A nanobody against a Thermobacillus NIPSNAP domain protein

Our target is a NIPSNAP domain-containing protein from Thermobacillus: MFICFAEYRIAEENRERYLELMARLRPSYPMVYLYEGTDQPGLFVEVWEAGTREEAERLRAMRLAPDSPWNPVNRLASGTVRMWMFHSV

The binder starts as this nanobody: QVQLVESGGGLVQAGGSLRLSCAVSGRSASEYYMGWFRQAPGKEREFVAGISGRFGRTYVADSAKGRFTISRDNAKNSVYLQMDSLKPEDTALYYCAAIGLANAYGYRNAEAYDYWGQGTQVTVSS

A model of the two together, with the target as the first chain:
């Protein structure tokens, strides 16, 4: 099993907009799981589930593409959103 | 590739219950978004419920919310649809289907799915 992982901060003034945007996006992306740092308010993690390495690569490419439906998320995040791939052990 | 075999359909009175099973072979069901669709006579296939990947997030269509529950048994590599409070409108041929997680944004649309079972008939009498 593979995942894609992205971590970024959302400034407090953008928190409500971010959560509203994620509520609109997530129903169309059943492979995506969203977390906030338990001891780090404003730190968010996206976990994207994939069945194969090739699927994980496609999901990462789509999430980071210039025309991604997720680009509004990138504009709310502090800094550049990056994404890494991991596999289960 | 993955193969899907449905079972558990039958005739039931309105208000009754049925449990459909989808036996998955060839690959693990947890590698896919697994969906249940149904097709009533003269209608298109419609999404009923689905379960996503290893983490197992579930989705249920509005017409089935509160009545149907999807689940998975990883040891048996099987997906289940528990159907309670059945109505005559639930009468249909029920299909198990699978789509790769990278394409699962289309999970509500039958056209997006690559693998299908043969279907199992559910008939709900009034």
């Amino acid at each position: 099993m593979f995942i894609c992982f992205a971590e970024y901060r959302i400034a407090e003034e953008n928190r409500e907009r971010y959560l509203e945007l994620m509520a609109r996006l997530r129903p169309s992306y059943p492979m995506v799981y969203l977390y906030e740092g338990t001891d780090q308010p404003g730190l968010f993690v996206e976990v994207w589930e994939a069945g194969t390495r090739e699927e994980a690569e496609r999901l990462r490419a789509m999430r980071l593409a210039p025309d991604s439906p997720w680009n509004p998320v990138n504009r709310l995040a502090s800094g550049t959103v990056r994404m890494w791939m991991f596999h289960s052990v | 590739q993955v193969q899907l075999v449905e079972s558990g359909g039958g005739l039931v009175q309105a208000g009754g219950s049925l449990r459909l099973s989808c036996a998955v072979s060839g690959r693990s069901a947890s590698e896919y978004y697994m969906g249940w669709f149904r097709q009533a006579p003269g209608k298109e296939r419609e999404f009923v419920a689905g379960i996503s990947g290893r983490f197992g997030r579930t989705y249920v269509a509005d017409s089935a919310k509160g009545r149907f529950t999807i689940s998975r048994d990883n040891a048996k590599n099987s997906v289940y649809l528990q159907m309670d409070s059945l109505k005559p409108e639930d009468t249909a041929l029920y299909y198990c289907a699978a789509i790769g997680l990278a394409n699962a944004y289309g999970y509500r649309n039958a056209e997006a799915y690559d693998y299908w079972g043969q279907g199992t008939q559910v008939t709900v009498s009034s």

Both chains are numbered sequentially, without an antibody numbering scheme. On the target, the site runs from a helix carrying R26, P27 and S28, through a loop at P30 and M31, into a strand with V32 and Y33. It also includes M1, the strand residues E49 and A50, the following loop, and a helix bearing E55, R58 and L59. The nanobody approaches mainly with CDR2, including positions 52 to 59, and CDR3, including 100 to 107.

Every structure and outcome here is computed: the verdicts come from modelled interfaces, with no laboratory measurement behind them. Each step mutates the best design so far, which I call the template.

We begin with F55L in CDR2 and Y105V in CDR3. Relative to the starting template, this pair is predicted to bind better. Binder L55 gives up the ring's contact with target V47, but still packs on target Y33 and E49 and keeps its backbone hydrogen bond to E49. Binder V105 rests against target S28 and Y29, which the tyrosine only brushed, and CDR2 gains backbone hydrogen bonds. The smaller side chains may let the loops sit closer. Both carry forward.

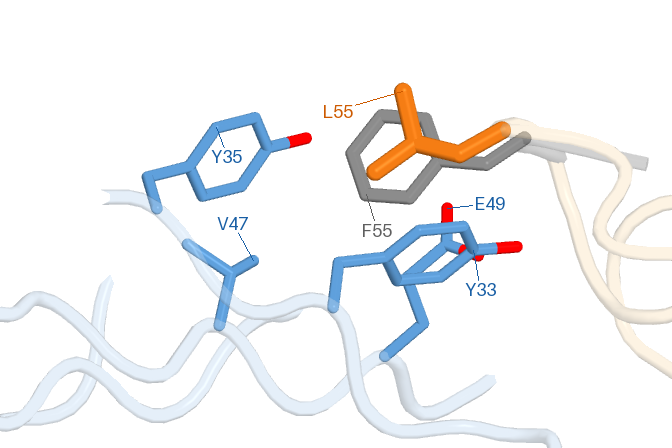
F55L beside target Y33, V47 and E49, with the old side chain gray, the new one orange and target residues blue. Throughout, dashed lines are the polar contacts of just the one model drawn; the text goes by what most predictions agree on, which may be fewer bonds.

Next come Y33W in CDR1 and G53K in CDR2. This binder is expected to hold the target far less avidly than the template. Binder Y33 had packed on target P30, and G53 lay just beside target E49; now the model finds no reliable pose. Either enlargement could crowd the interface, so we keep the template.

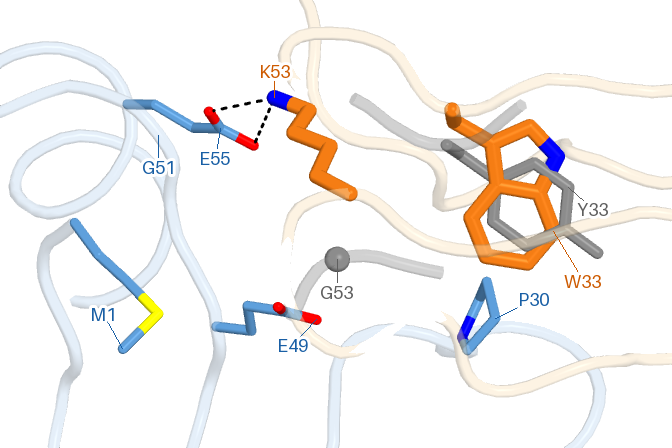
G53K and Y33W near target P30, E49 and G51.

Now take R54Q in CDR2 with G100P in CDR3. Predicted affinity stands above the template's. The contacts don't explain why: binder residue 54 keeps its backbone hydrogen bond to target E49, and residue 100 still only grazes target E55. Proline restricts the backbone and might steady CDR3, though we cannot separate it from the glutamine. Both join the template.

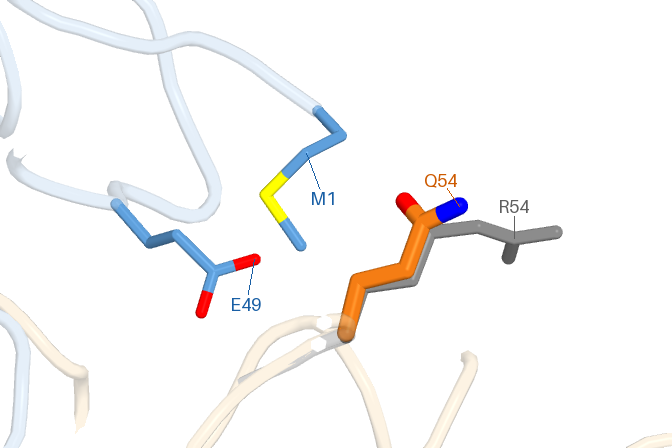
R54Q near target M1 and E49.

The next step combines S52L in CDR2 and L101I in CDR3. For binding, the pair is predicted to be very harmful. Binder L52 packs on target P30 and M31, but loses the serine's hydrogen bonds to the backbone at target P30 and Y33. Binder I101 holds target M31 and A50 while letting go of E49, and binder L55 loses E49 too. CDR2 seems to have been dislodged from that strand. The template stays.

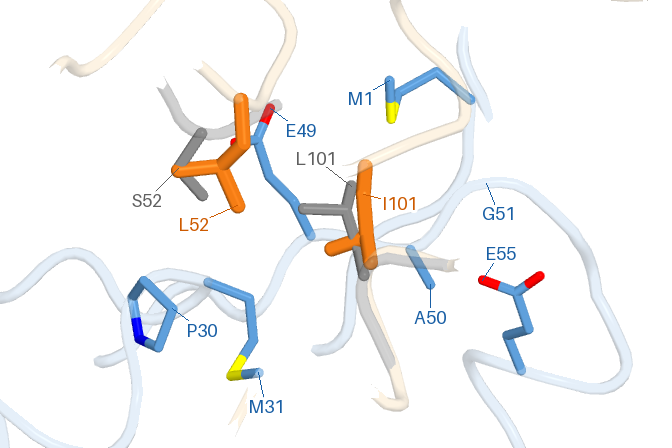
L101I and S52L among target P30, M31, E49 and A50.

We then make S52L and L101I again, together with Y33L and Y59E. Relative to the template, this design is predicted to bind better. Both binder tyrosines had packed on target P30, and neither replacement makes a steady contact. L52 again covers target P30 and M31, but this time binder L55 and I101 keep hold of target E49, and binder Q54 and L55 reach target M1.

Only the tyrosine replacements distinguish this from the previous variant, so one or both account for the reversal. My inference is that removing bulk around target P30 makes room for the leucine. All four mutations carry forward.

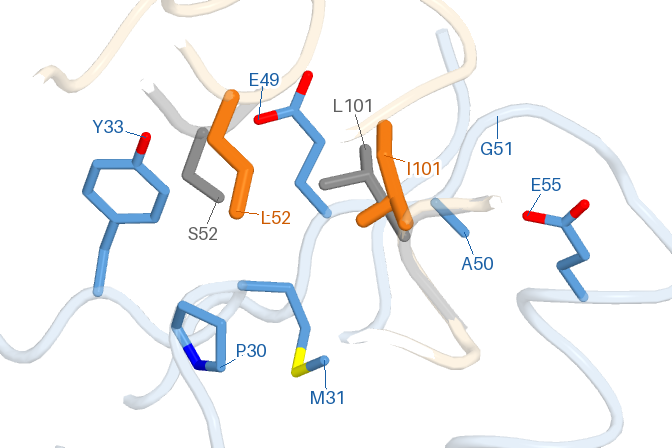
L101I and S52L with target P30, M31, Y33 and E49.

Consider L52I, Q54L, R57K and V105Y. The resulting binder is expected to bind far less avidly than the template. Binder residues 52 and 54 keep their partners, K57 retains the arginine's hydrogen bonds to the backbone of target P30 and V32, and Y105 makes only glancing contact. Binder L55 leaves target M1 and A104 leaves target P30, but such modest changes hardly explain so large a drop. We keep none of these.

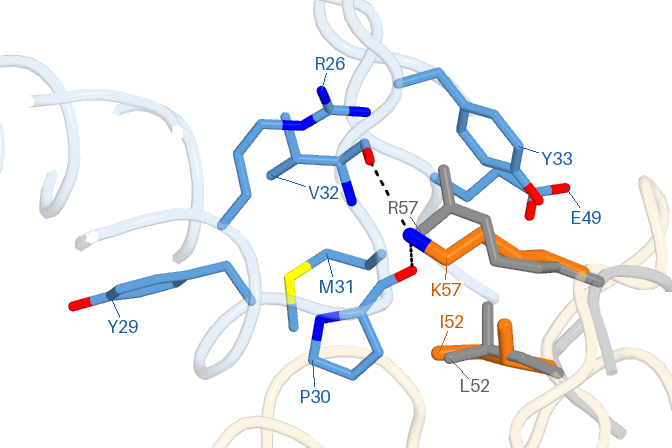
R57K and L52I near target R26, P30, V32 and Y33.

With L52A, Q54R, L55F and I101L, expected affinity falls far below the template's. Alanine at 52 scarcely reaches target P30, where leucine covered both P30 and M31. Binder F55 packs only on target Y33, losing M1 and E49, backbone hydrogen bond included. Binder G106 gains a backbone bond to target S28, which apparently cannot make up for the looser CDR2. The template is unchanged.

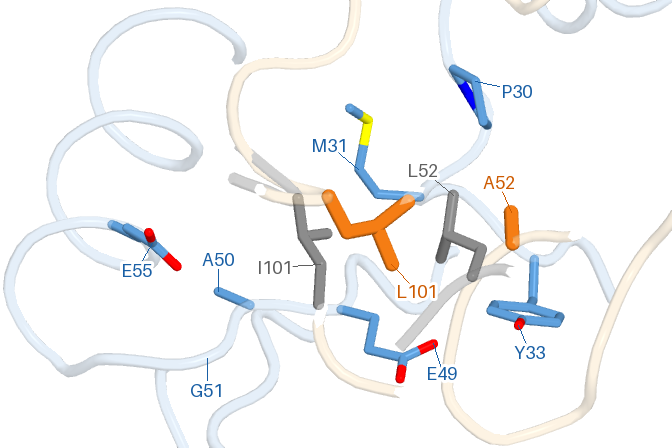
I101L and L52A beside target P30, M31, E49 and A50.

Then we have Q54T, P100G, I101Y and A104V. The model judges this set very damaging to binding, and cannot place the nanobody with confidence. Binder I101 had fitted against target M31, E49 and A50, and A104 against target P30. Larger side chains may not fit there, but any of the four could contribute, and all are dropped.

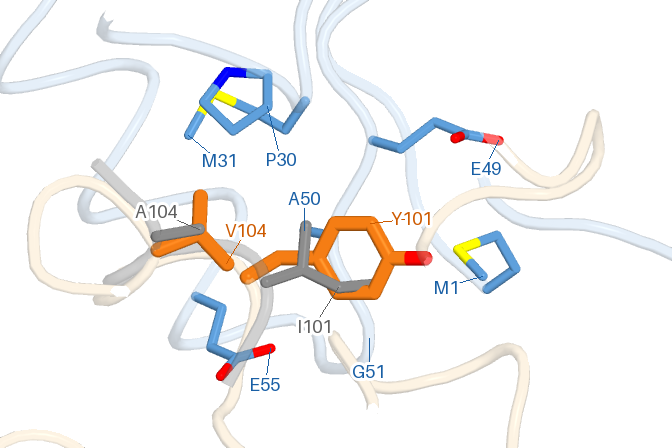
I101Y and A104V near target P30, M31, E49 and A50.

Next are G53K, P100G, A102G and G106Y. Compared with the template, this variant is predicted to bind far worse, and no dependable pose emerges. In the template, binder A102 packs on target E55 and L59, a contact that relies on a methyl group glycine lacks. Binder G53 and G106 lie at the target's surface, where long side chains might collide. We stay with the template.

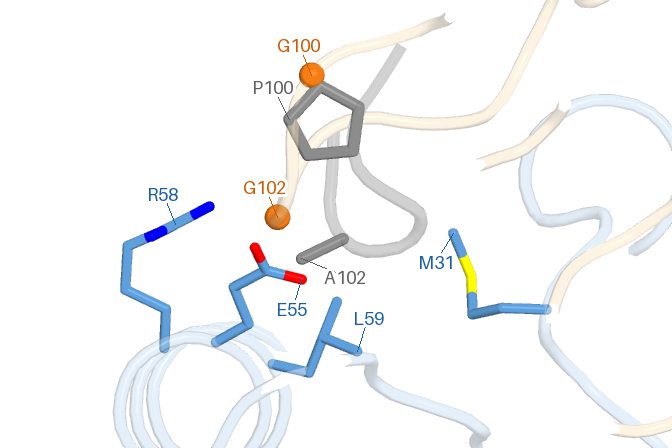
A102G and P100G, laid onto the template's pose, near target E55, R58 and L59.

A binder with Q54L, P100G, I101L and V105Y is expected to be far less avid than the template. Again the pose is uncertain, leaving no new contacts to read. The three CDR3 mutations restore the starting residues, including the one facing target M31, E49 and A50. Perhaps those suit the altered CDR2 less well, though Q54L clouds the comparison. Nothing carries forward.

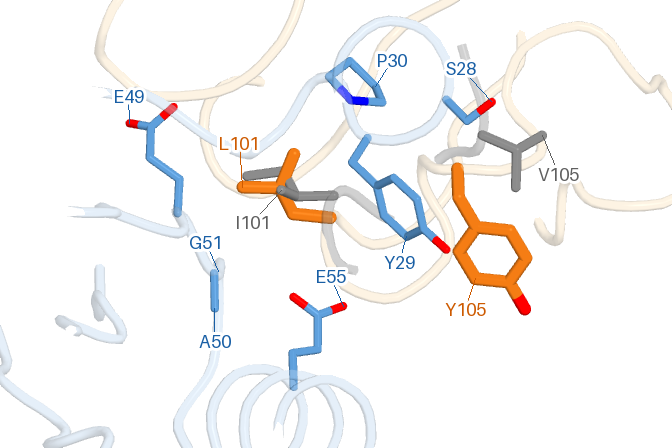
I101L and V105Y near target S28, Y29, E49 and A50.

After A104T and Y107P, both in CDR3, predicted affinity sits below the template's. Binder A104 and Y107 both packed on target P30. The threonine only skims it, and the proline has no lasting contact. A proline ring like the target's offers a nonpolar face that suits methyl and aromatic groups, and uncovering it is a plausible cost. We retain the template.

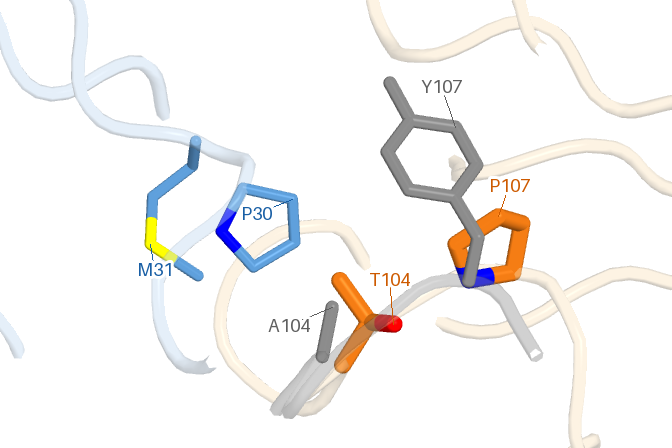
A104T and Y107P beside target P30 and M31.

Now for L52M and N103D. These are expected to harm binding. Binder M52 keeps target P30 but loses M31. Binder D103 turns the asparagine's hydrogen bond with target R58 into a salt bridge. That looks attractive, but an exposed charge pair competes with water and may gain little. Whatever it contributes, the pair falls short, and the template stands.

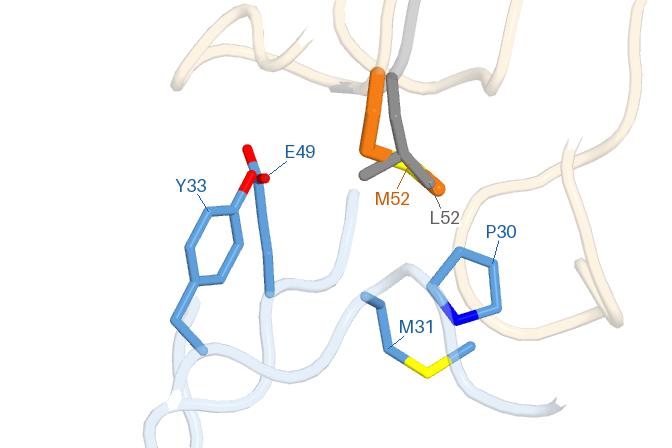
L52M near target P30, M31 and Y33.

Take L52Y with G106M. Against the template, this design is predicted to bind far worse. Binder Y52 packs on target P30 without M31, and M106 finds no steady partner where glycine skirted target P27, S28 and P30. Meanwhile binder L55 loses target M1 and E49, including the backbone bond. The added bulk may be levering CDR2 away. Both are set aside.

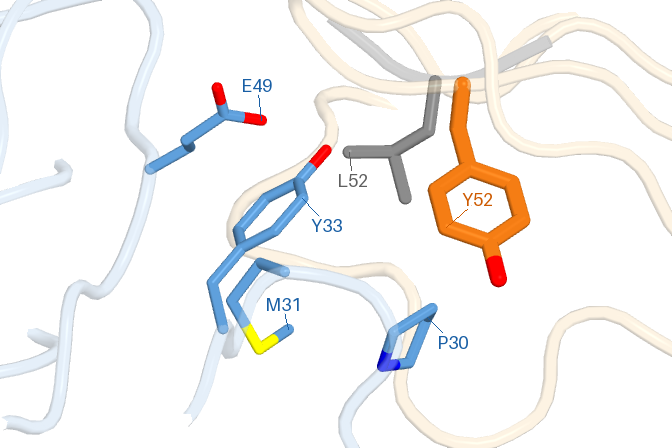
L52Y near target P30, M31 and E49.

With G53T and G106L, the nanobody is expected to bind far less avidly than the template, and the model settles on no convincing pose. Both mutations replace binder glycines close to the target, one by E49 and the other by P27, S28 and P30. Glycine may be needed for lack of room, or for the backbone angles it allows. The template keeps both glycines.

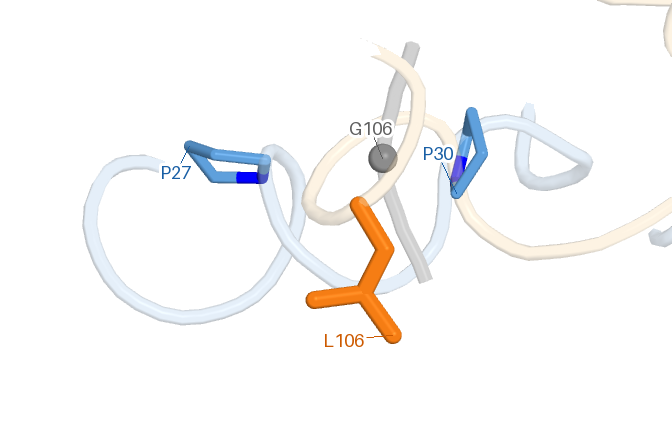
G106L, laid onto the template's pose, beside target P27 and P30.

Next we alter CDR3 with A102Q, A104G, G106R and Y107W. Computed affinity lies far below the template's, with no trustworthy pose. The mutations enlarge the small residue against target E55 and L59, and remodel three positions around target P30. This is another loss involving binder G106, although that position never changes alone. We discard the set.

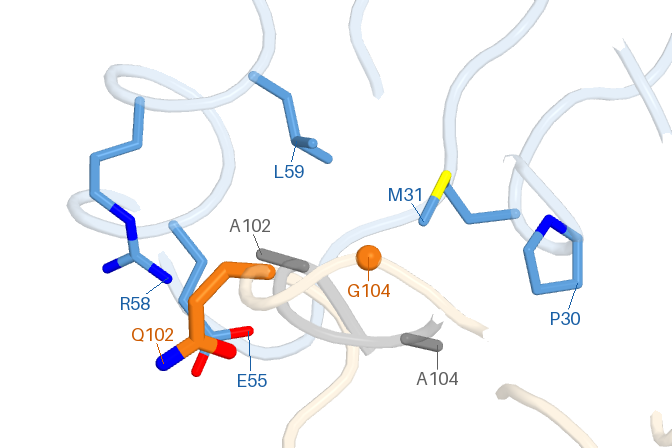
A102Q and A104G, laid onto the template's pose, near target P30, E55 and L59.

Then come E31H in CDR1, I101L, A102L and Y107F. Together they are predicted to hurt binding greatly. Binder H31 and F107 preserve contacts with target G51 and P30 respectively, but L101 loses target M31. Binder L102 extends onto target R58, while binder N103 loses its hydrogen bond to that arginine, perhaps through crowding. A new salt bridge from binder R27 to target E55 does not rescue the design, so the template remains.

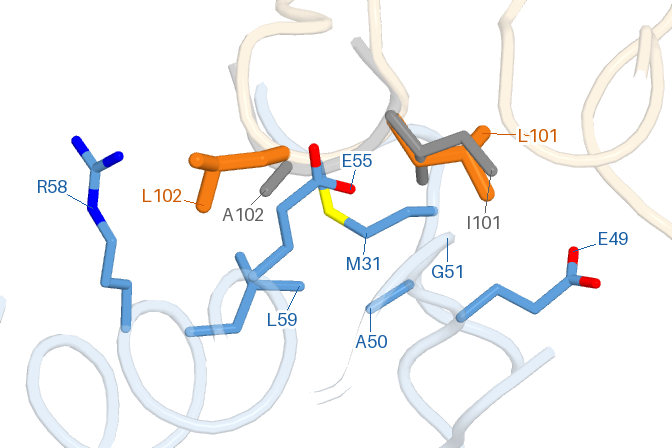
I101L and A102L among target M31, E55, R58 and L59.

Now consider P100G and V105I. Relative to the template, this variant is predicted to bind worse. Binder G100 grazes target E55 as proline did, and I105 packs on target Y29. Binder I101 gains a backbone bond to target E55, while binder E31 and A104 lose target G51 and P30. These mixed changes give no clear explanation, though the result fits the idea that proline steadies the loop. Neither is kept.

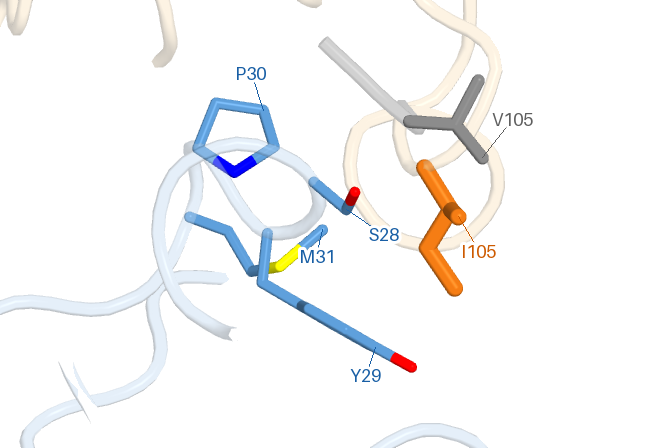
V105I beside target S28, Y29 and P30.

The binder with L52W and V105D is expected to bind far less avidly than the template. Binder W52 packs on target P30 and hydrogen bonds to its backbone, but loses M31, and D105 makes only fleeting contact. As in the variant with tyrosine at 52, binder L55 comes away from target M1 and E49, suggesting that a large ring displaces CDR2. The template holds.

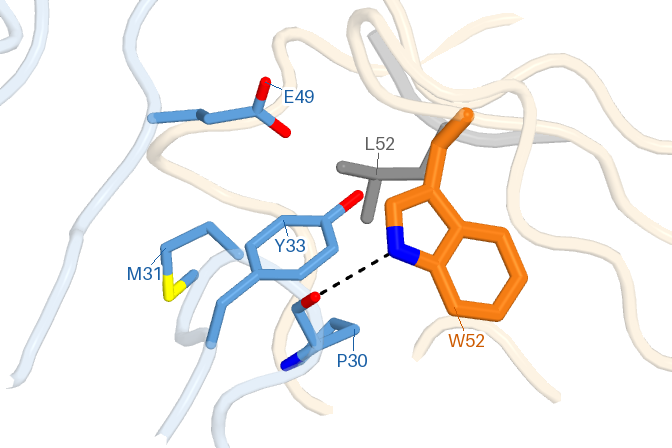
L52W near target P30, M31 and E49.

The best design overall is therefore the template from the fifth step, predicted to bind far better than the start, with a confidently modelled interface. It carries Y33L, S52L, R54Q, F55L, Y59E, G100P, L101I and Y105V: QVQLVESGGGLVQAGGSLRLSCAVSGRSASEYLMGWFRQAPGKEREFVAGILGQLGRTEVADSAKGRFTISRDNAKNSVYLQMDSLKPEDTALYYCAAIPIANAVGYRNAEAYDYWGQGTQVTVSS

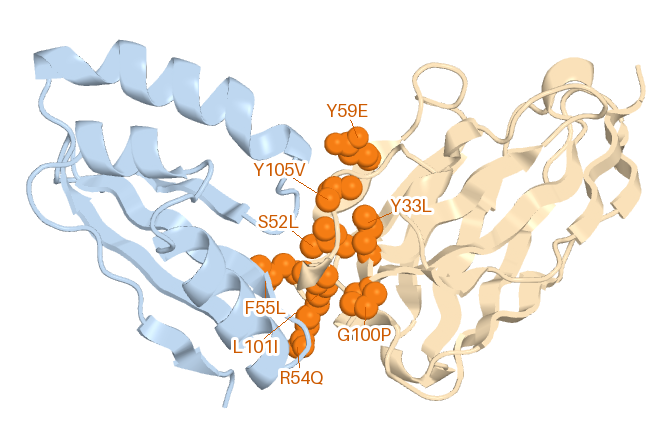
The final complex, with the target pale blue, the binder pale orange and side chains that differ from the start as orange spheres.

So what does this target want? The predictions favor well-fitted nonpolar cover around its P30 and M31. On the binder, that means leucine at 52, provided the tyrosines at 33 and 59 give way, with alanine at 104 and tyrosine at 107. They favor leucine at 55 against target M1, Y33 and E49, and isoleucine at 101 against target M31, E49 and A50.

Backbone hydrogen bonds anchor the favored pose: binder Q54 and L55 bond to target E49, and binder R57 to the backbone of target P30 and V32. At the target's E55 helix, the predictions favor a small alanine at binder position 102 and an asparagine at 103 reaching target R58, with proline at 100 and a compact valine at 105 shaping the loop.

They argue against replacing binder G53 or G106, putting an aromatic ring at 52, enlarging 102, or trading away packing for a salt bridge. Because the mutations came in groups, these preferences are best read as a combination, whose common theme is to cover target P30 and M31 while keeping CDR2 seated against target E49.